# Designing a minibinder against a Eubacteriales response regulator

The target is a response regulator from Eubacteriales.

Target sequence: MIKILFVDDNFDCLKILERVFRKEFIVYTTSGVNAAMEILKNKKVNLVCSDLHMRGETGVVLLQEMIRSDMNIPFILMSGDIDSMEIKRAESYGAVFLEKNGELASRIKRIAVSVEKKGSQAIGEMPACVKKY

Starting binder: EEEEIERRMREIKRRLKARAESSSEDDEFYNEFEQIIKKSRNSGNSGSIVRFLLDLVEYYLDEQR

This is the structural model for those sequences.
Amino acid sequence: MIKILFVDDNFDCLKILERVFRKEFIVYTTSGVNAAMEILKNKKVNLVCSDLHMRGETGVVLLQEMIRSDMNIPFILMSGDIDSMEIKRAESYGAVFLEKNGELASRIKRIAVSVEKKGSQAIGEMPACVKKY
Amino acid sequence: EEEEIERRMREIKRRLKARAESSSEDDEFYNEFEQIIKKSRNSGNSGSIVRFLLDLVEYYLDEQR
């Protein structure tokens, strides 16, 4: 069963996301980069889905911290706005950008299913969210 | 826009209430849903956030059997 971590400083969003997915996946929710990193260090998480704009540090900072810690976990960046610069930066690190719209949940589900299939074929392997020069 | 949001909320509430009779989990969600949306609207943020939350709840309702 896929373990998904949702990171967003909007608690209403986290509560609804958890309710939507908890019958299909194991769901963790948290509200910031430091708390997210603590979960990632202590739990086996298969997929991270982070909001871009958070009051403290952005979802791109979380992605950078995961890369620095050599965490090869698929990463979804989500945002209600099409912000071109930070989104492009996250995509250069290998993240997938999803707009917060009516298709978000179905797209998250499809990505989670794809991650599960890869885990079944190559335990402890790819995909990497690590950019190399 | 506000009228569209109100219409969607009424339909979601009806669908969740119907399901709450056979599910304690959906009963909890029914009781929480209105408070969540009301708080989001009252915070001064943003028709797009409210619409997104409604999209998620509607996805939940459409995917349940």
């Amino acid at each position: 069963m896929i373990k998904i971590l949702f990171v967003d400083d909007n608690f209403d969003c986290l509560k609804i996301l958890e309710r939507v997915f908890r019958k299909e996946f194991i769901v963790y929710t948290t509200s910031g980069v430091n708390a997210a990193m603590e979960i990632l260090k202590n739990k086996k998480v298969n997929l991270v889905c982070s909001d871009l704009h958070m009051r403290g540090e952005t979802g791109v900072v979380l992605l950078q911290e995961m890369i620095r810690s050599d965490m090869n976990i698929p990463f979804i960046l989500m945002s209600g706005d099409i912000d071109s610069m930070e989104i492009k930066r996250a995509e250069s690190y290998g993240a997938v950008f999803l707009e917060k719209n009516g298709e978000l949940a179905s797209r998250i589900k499809r990505i989670a299913v794809s991650v599960e299939k890869k885990g079944s074929q190559a335990i402890g392997e790819m995909p990497a969210c690590v950019k190399k020069y | 826009e506000e009228e569209e949001i109100e219409r969607r909320m009424r339909e979601i509430k009806r669908r969740l209430k119907a399901r709450a009779e056979s599910s304690s989990e959906d009963d909890e969600f029914y009781n929480e849903f209105e408070q969540i949306i009301k708080k989001s609207r009252n915070s001064g943020n943003s028709g797009s956030i409210v619409r997104f939350l409604l999209d998620l709840v509607e996805y939940y309702l459409d995917e349940q059997r």

All structures and binding effects here are computed, and however reasonable they look, none has been measured.

## Round 1: E25V/E32K/E63L

E25V/E32K/E63L is predicted to bind more weakly than the starting binder, which remains the template, the best design so far. Binder E25 and E32, in helix 2, and E63, in a loop, form salt bridges with target R22, R19 and K109, respectively. V25 makes no lasting contact, K32 lies against target K15, and L63 against target E24. Binder E28 also loses its bridge to target R19. Stripping away partners for these basic residues probably costs more than the new contacts return.

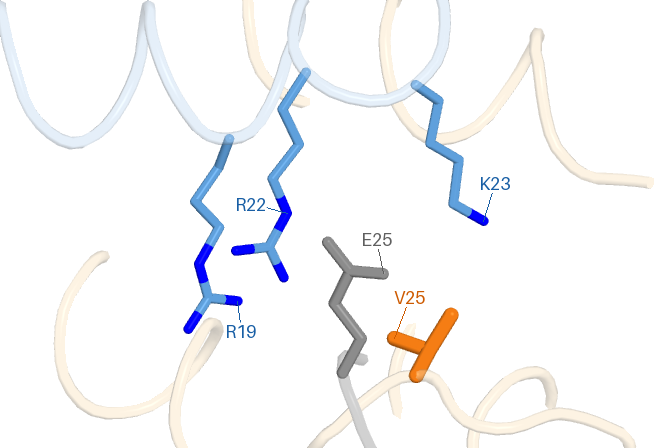
E25V beside target R19, R22 and K23, with the old side chain gray, the new one orange and target residues blue. Dashes in these pictures mark polar contacts in a single prediction; the text goes by what most predictions agree on, which may be fewer bonds.

## Round 2: F52H

The calculation favors F52H, which becomes the template. In binder helix 3, F52 touches target C13, K100, N101 and L104, whereas the smaller, more polar histidine keeps only K100. Elsewhere, binder K39 gains a salt bridge to target D12. Histidine may better suit this partly polar site, though the lost packing does not itself explain a gain.

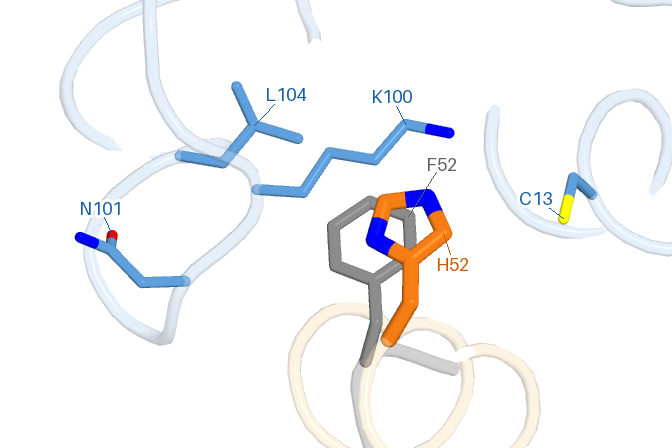
F52H with target C13, K100, N101 and L104.

## Round 3: K39R

K39R leaves predicted binding essentially unchanged, so the template keeps K39. Both side chains reach from helix 2 to form a salt bridge with target D12. Arginine also brings its positive charge near target K15, which may offset any benefit of its broader charged group.

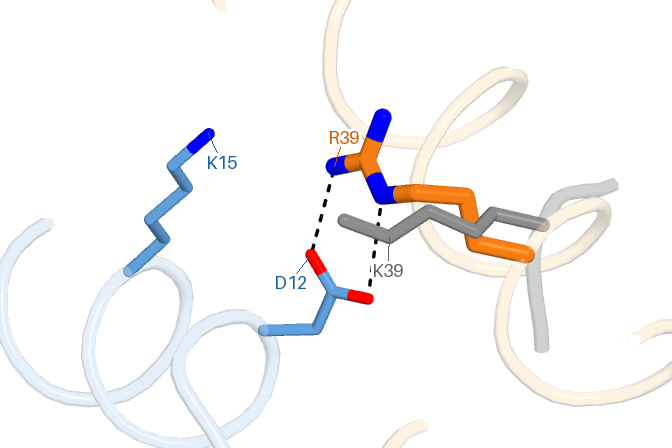
K39R with target D12 and K15.

## Round 4: R19Y/L53A

The predicted effect of R19Y/L53A is negative, and the template stands. In helix 1, replacing binder R19 with tyrosine turns a likely repulsion from target K23 into a hydrogen bond. In helix 3, however, L53 rests against target D12, C13 and I16, while alanine only grazes I16. That lost packing is the likelier cause, although the replacements are not separated.

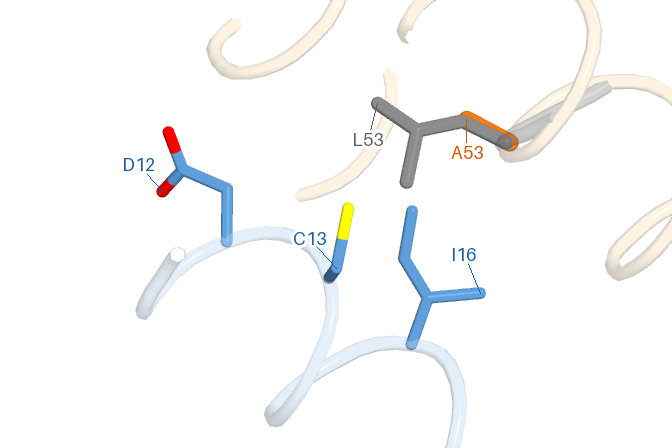
L53A with target D12, C13 and I16.

## Round 5: K39W/D55S/Y60L

K39W/D55S/Y60L is strongly disfavored by the calculation and is dropped. W39 cannot keep the lysine's salt bridge to target D12. In helix 3, S55 loses the aspartate's hydrogen bond to the backbone of target G102, and L60 retains the tyrosine's contact with target V20 but not its hydrogen bond to K23. Binder E28 also lets go of target R19. These polar losses may add up, with no single one identifiable as the cause.

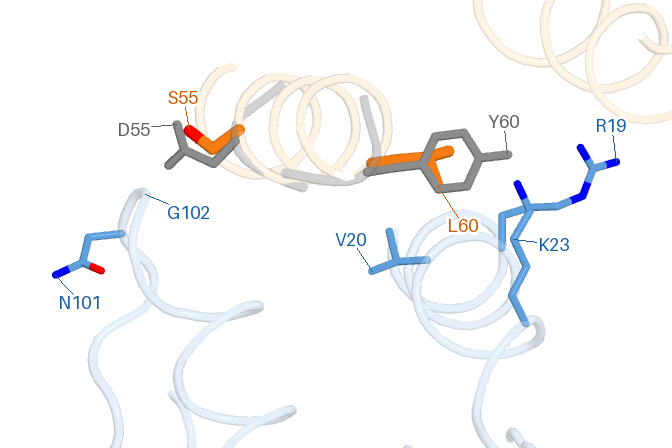
Y60L and D55S with target R19, V20, K23, N101 and G102.

## Round 6: L53A/E63D

With L53A/E63D, predicted binding is weaker, and neither replacement is kept. D63 behaves like the glutamate, pairing with target K109 while sitting near the negative charge of target E24. A53 again gives up most of the leucine's packing. Its presence in two disfavored designs suggests that this position needs a larger side chain.

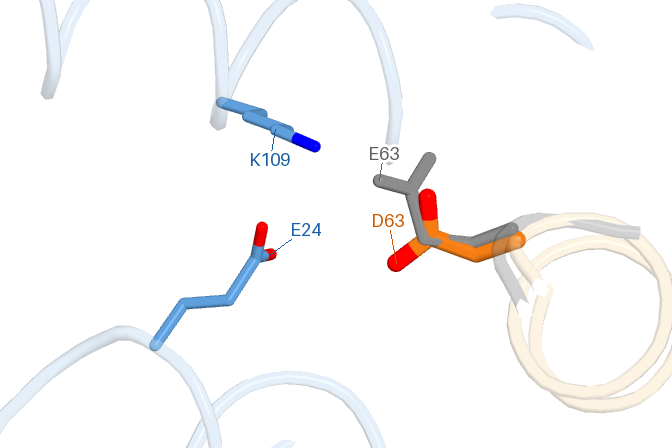
E63D with target E24 and K109.

## Round 7: I36L/E63S

The calculation disfavors I36L/E63S, leaving the template as it is. In helix 2, L36 meets the same target residues as isoleucine: D12, K15 and I16. Neutral S63 loses the salt bridge to target K109 and finds no stable partner. That is the visible loss, but a poorer fit of leucine cannot be excluded.

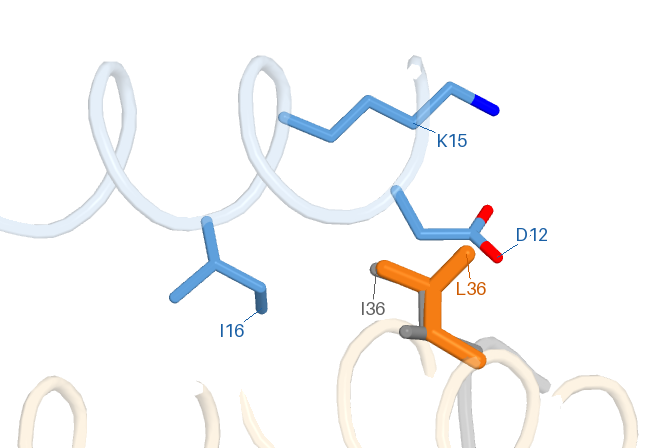
I36L with target D12, K15 and I16.

## Round 8: E28A/L53I/V57I

E28A/L53I/V57I has a negative predicted effect and is set aside. A28, in helix 2, removes a salt bridge to target R19. I53 holds target C13 and I16 but loses D12, while I57, also in helix 3, touches I16 just as valine does. Binder Y60 loses its hydrogen bond to target K23 as well. The design seems to surrender polar contacts without reaching new hydrophobic surface.

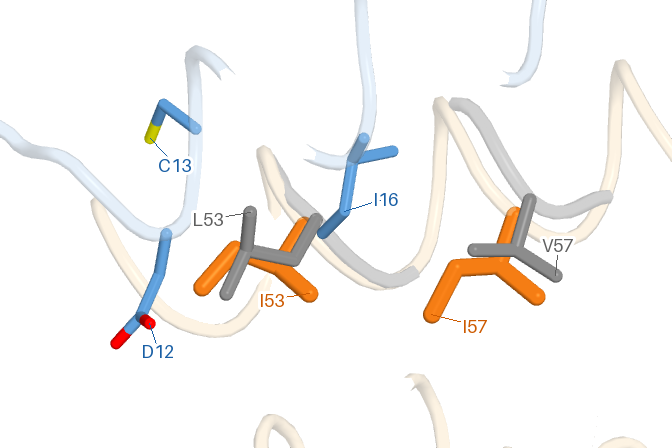
L53I and V57I with target D12, C13 and I16.

## Round 9: E25A/L56I

The E25A/L56I variant is expected to bind more weakly, so the template stays. A25 lacks the salt bridge to target R22 and the contact with K23, although its backbone hydrogen-bonds to target R19. In helix 3, I56 adds target V20 to the leucine's contacts with I16 and L17. The extra packing may not repay the truncation at 25, or the branched isoleucine may fit less comfortably.

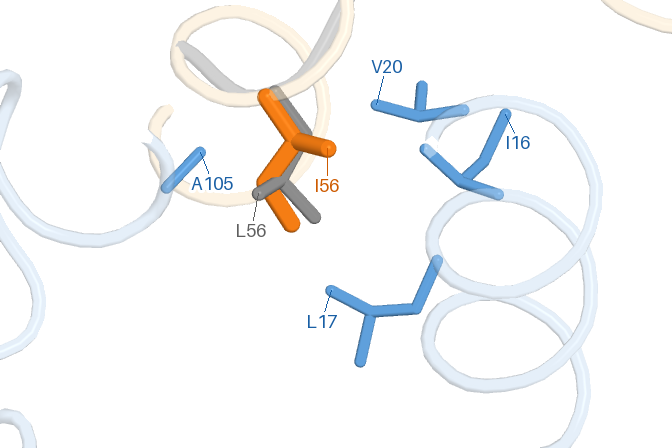
L56I with target I16, L17, V20 and A105.

## Round 10: I36N/H52Q

For I36N/H52Q, the predicted effect is strongly negative, and both replacements are discarded. The calculation cannot place this binder reliably, so there are no new contacts to interpret. In the template, I36 covers target I16 and neighboring D12 and K15, while H52 meets target K100. A polar asparagine over that greasy isoleucine is a plausible problem, but Q52 may contribute.

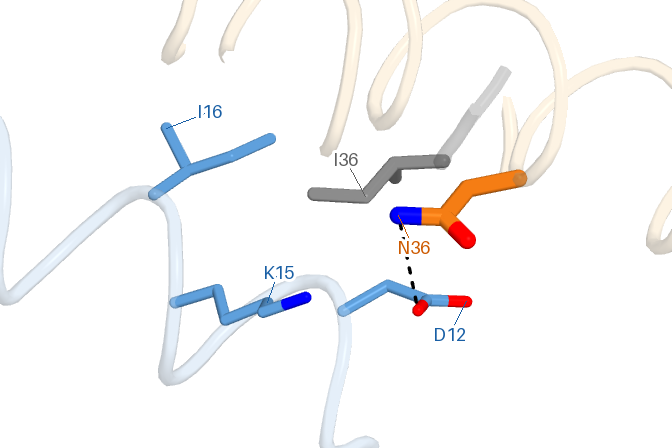
I36N with target D12, K15 and I16.

## Round 11: E25Y/E32D/I36K

E25Y/E32D/I36K is predicted to bind much more weakly and is not carried forward. Y25 trades the salt bridge to target R22 for packing against R19 and R22 and a hydrogen bond to the R19 backbone. D32 preserves the bridge to target R19. K36 gains a bridge to target D12, but places a positive charge near K15 and beside hydrophobic I16. Together with round 10, this suggests that binder position 36 should stay nonpolar.

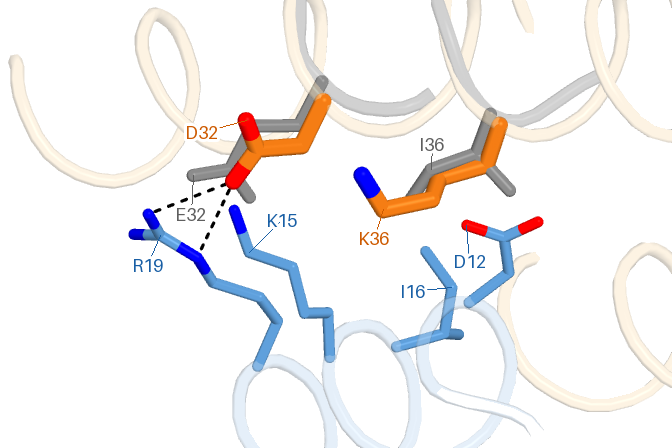
I36K and E32D with target D12, K15, I16 and R19.

## Round 12: E28D/H52F

E28D/H52F is disfavored, and the template is unchanged. The shorter D28 scarcely reaches target R19, losing the glutamate's salt bridge. F52 recovers contact with target N101 and L104, while binder F29 loses target I16. The result agrees with round 2's preference for histidine, though the missing bridge could also account for it.

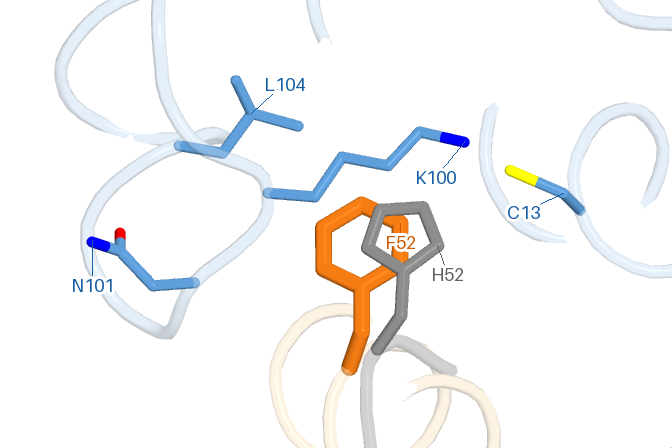
H52F with target C13, K100, N101 and L104.

## Round 13: E32L/D55L

E32L/D55L is predicted to bind more tightly and becomes the template. L32 gives up the salt bridge to target R19 and settles against K15 and I16, while binder E28 still pairs with that arginine. L55 exchanges the hydrogen bond to target G102 for packing against N101 and G102. Binder F29 also gains target V20, and binder N45 hydrogen-bonds to target N10 and D12. Wider nonpolar coverage may explain the gain, but neither leucine is tested alone.

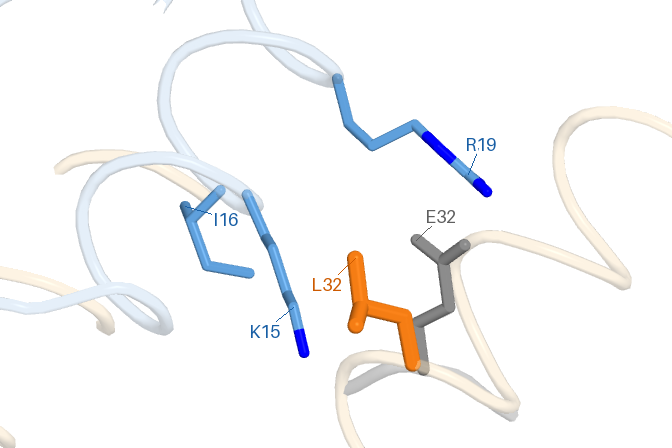
E32L with target K15, I16 and R19.

## Round 14: Y60F

Y60F weakens predicted binding, so tyrosine stays. Phenylalanine still touches target V20 but loses both the packing and the hydrogen bond with K23. Binder E28, F29 and N45 lose contacts too. Since only a hydroxyl is removed, that group probably helps seat the binder, consistent with the result for leucine in round 5.

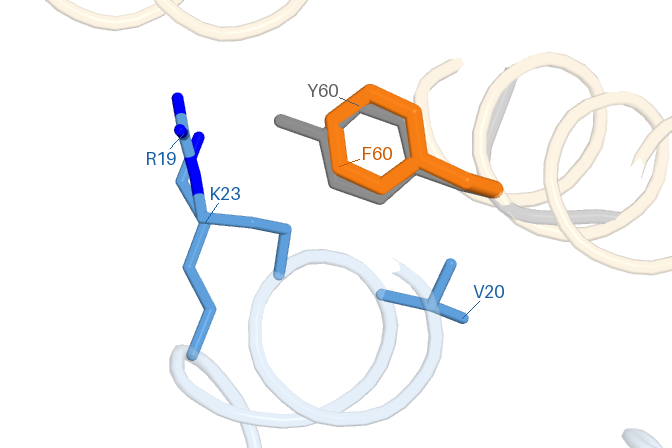
Y60F with target R19, V20 and K23.

## Round 15: L53V

The predicted effect of L53V is negative, and the template keeps its leucine. Valine reaches target I16 but not D12 or C13. Binder H52 picks up C13 and binder R51 bonds to the backbone of target K100, while binder N45 and Y60 lose hydrogen bonds. This lone replacement supports the hints from alanine and isoleucine that leucine's length and shape fit best.

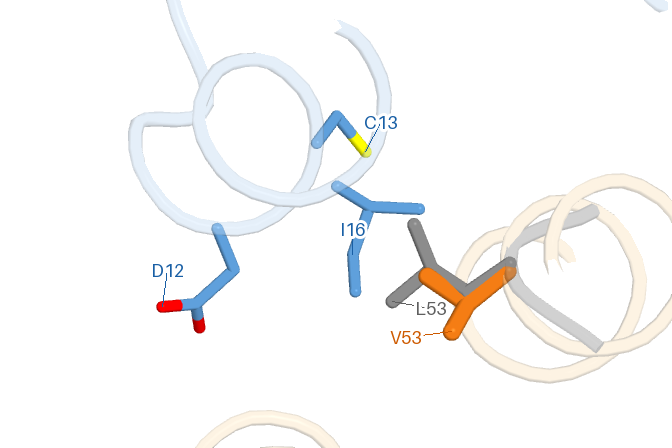
L53V with target D12, C13 and I16.

## Round 16: E25Y/S40W/L55S

The calculation favors E25Y/S40W/L55S, and all three replacements are kept. Y25 leaves the salt bridge with target R22, lies against R19 and K23, and hydrogen-bonds to the R19 backbone. In helix 2, W40 gains a hydrogen bond to target D12, where serine has no lasting contact. S55 only brushes target N101 and G102, and binder N45 loses its hydrogen bonds. The aromatic residues plausibly outweigh these losses. Y25 and S55 also occur in strongly disfavored designs, so their value cannot be judged apart from their companions.

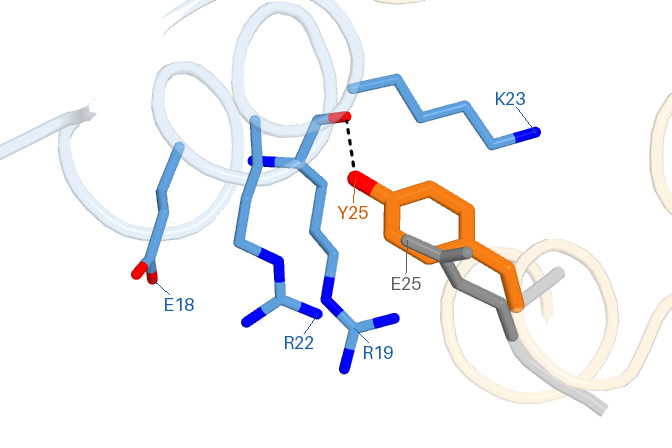
E25Y with target E18, R19, R22 and K23.

## What this target wants from a binder

The best design overall comes from round 16 and carries E25Y/E32L/S40W/F52H/D55S relative to the start. It is predicted to bind much more tightly, with a confidently modelled interface.

Final binder: EEEEIERRMREIKRRLKARAESSSYDDEFYNLFEQIIKKWRNSGNSGSIVRHLLSLVEYYLDEQR

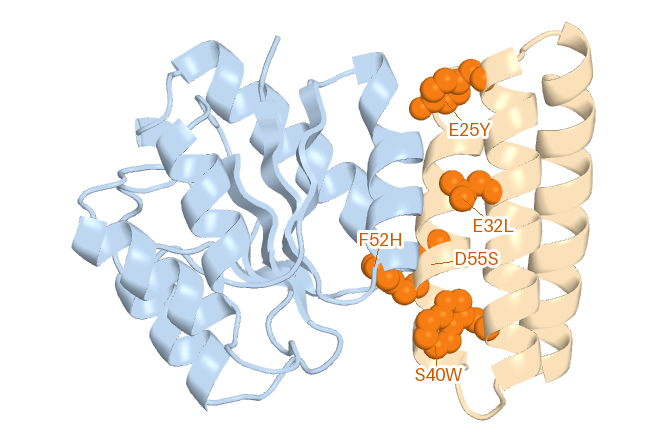
The final complex, with the target pale blue, the binder pale orange and side chains that differ from the start as orange spheres.

The predictions favor a hydrophobic center covering target C13, I16, L17 and V20, supplied by binder F29, L32, I36, L53, L56 and V57 in helices 2 and 3. Binder Y59 extends it toward target F21 and A105. Single replacements give the clearest guidance: leucine over valine at 53, histidine over phenylalanine at 52, and tyrosine over phenylalanine at 60, where the hydroxyl reaches target K23.

Around that center, the favored designs keep complementary charges: binder E28 for target R19, E63 for target K109, and a basic residue at 39 for target D12. Binder Y25 and W40 add aromatic side chains that form hydrogen bonds, though they are favored only as part of a combination. Position 55 shows no clear requirement.

The calculations argue against shrinking binder L53 or removing the Y60 hydroxyl. With less certainty, because other replacements accompany them, they also discourage polar or charged residues at 36, shortening E28 and neutralizing E63.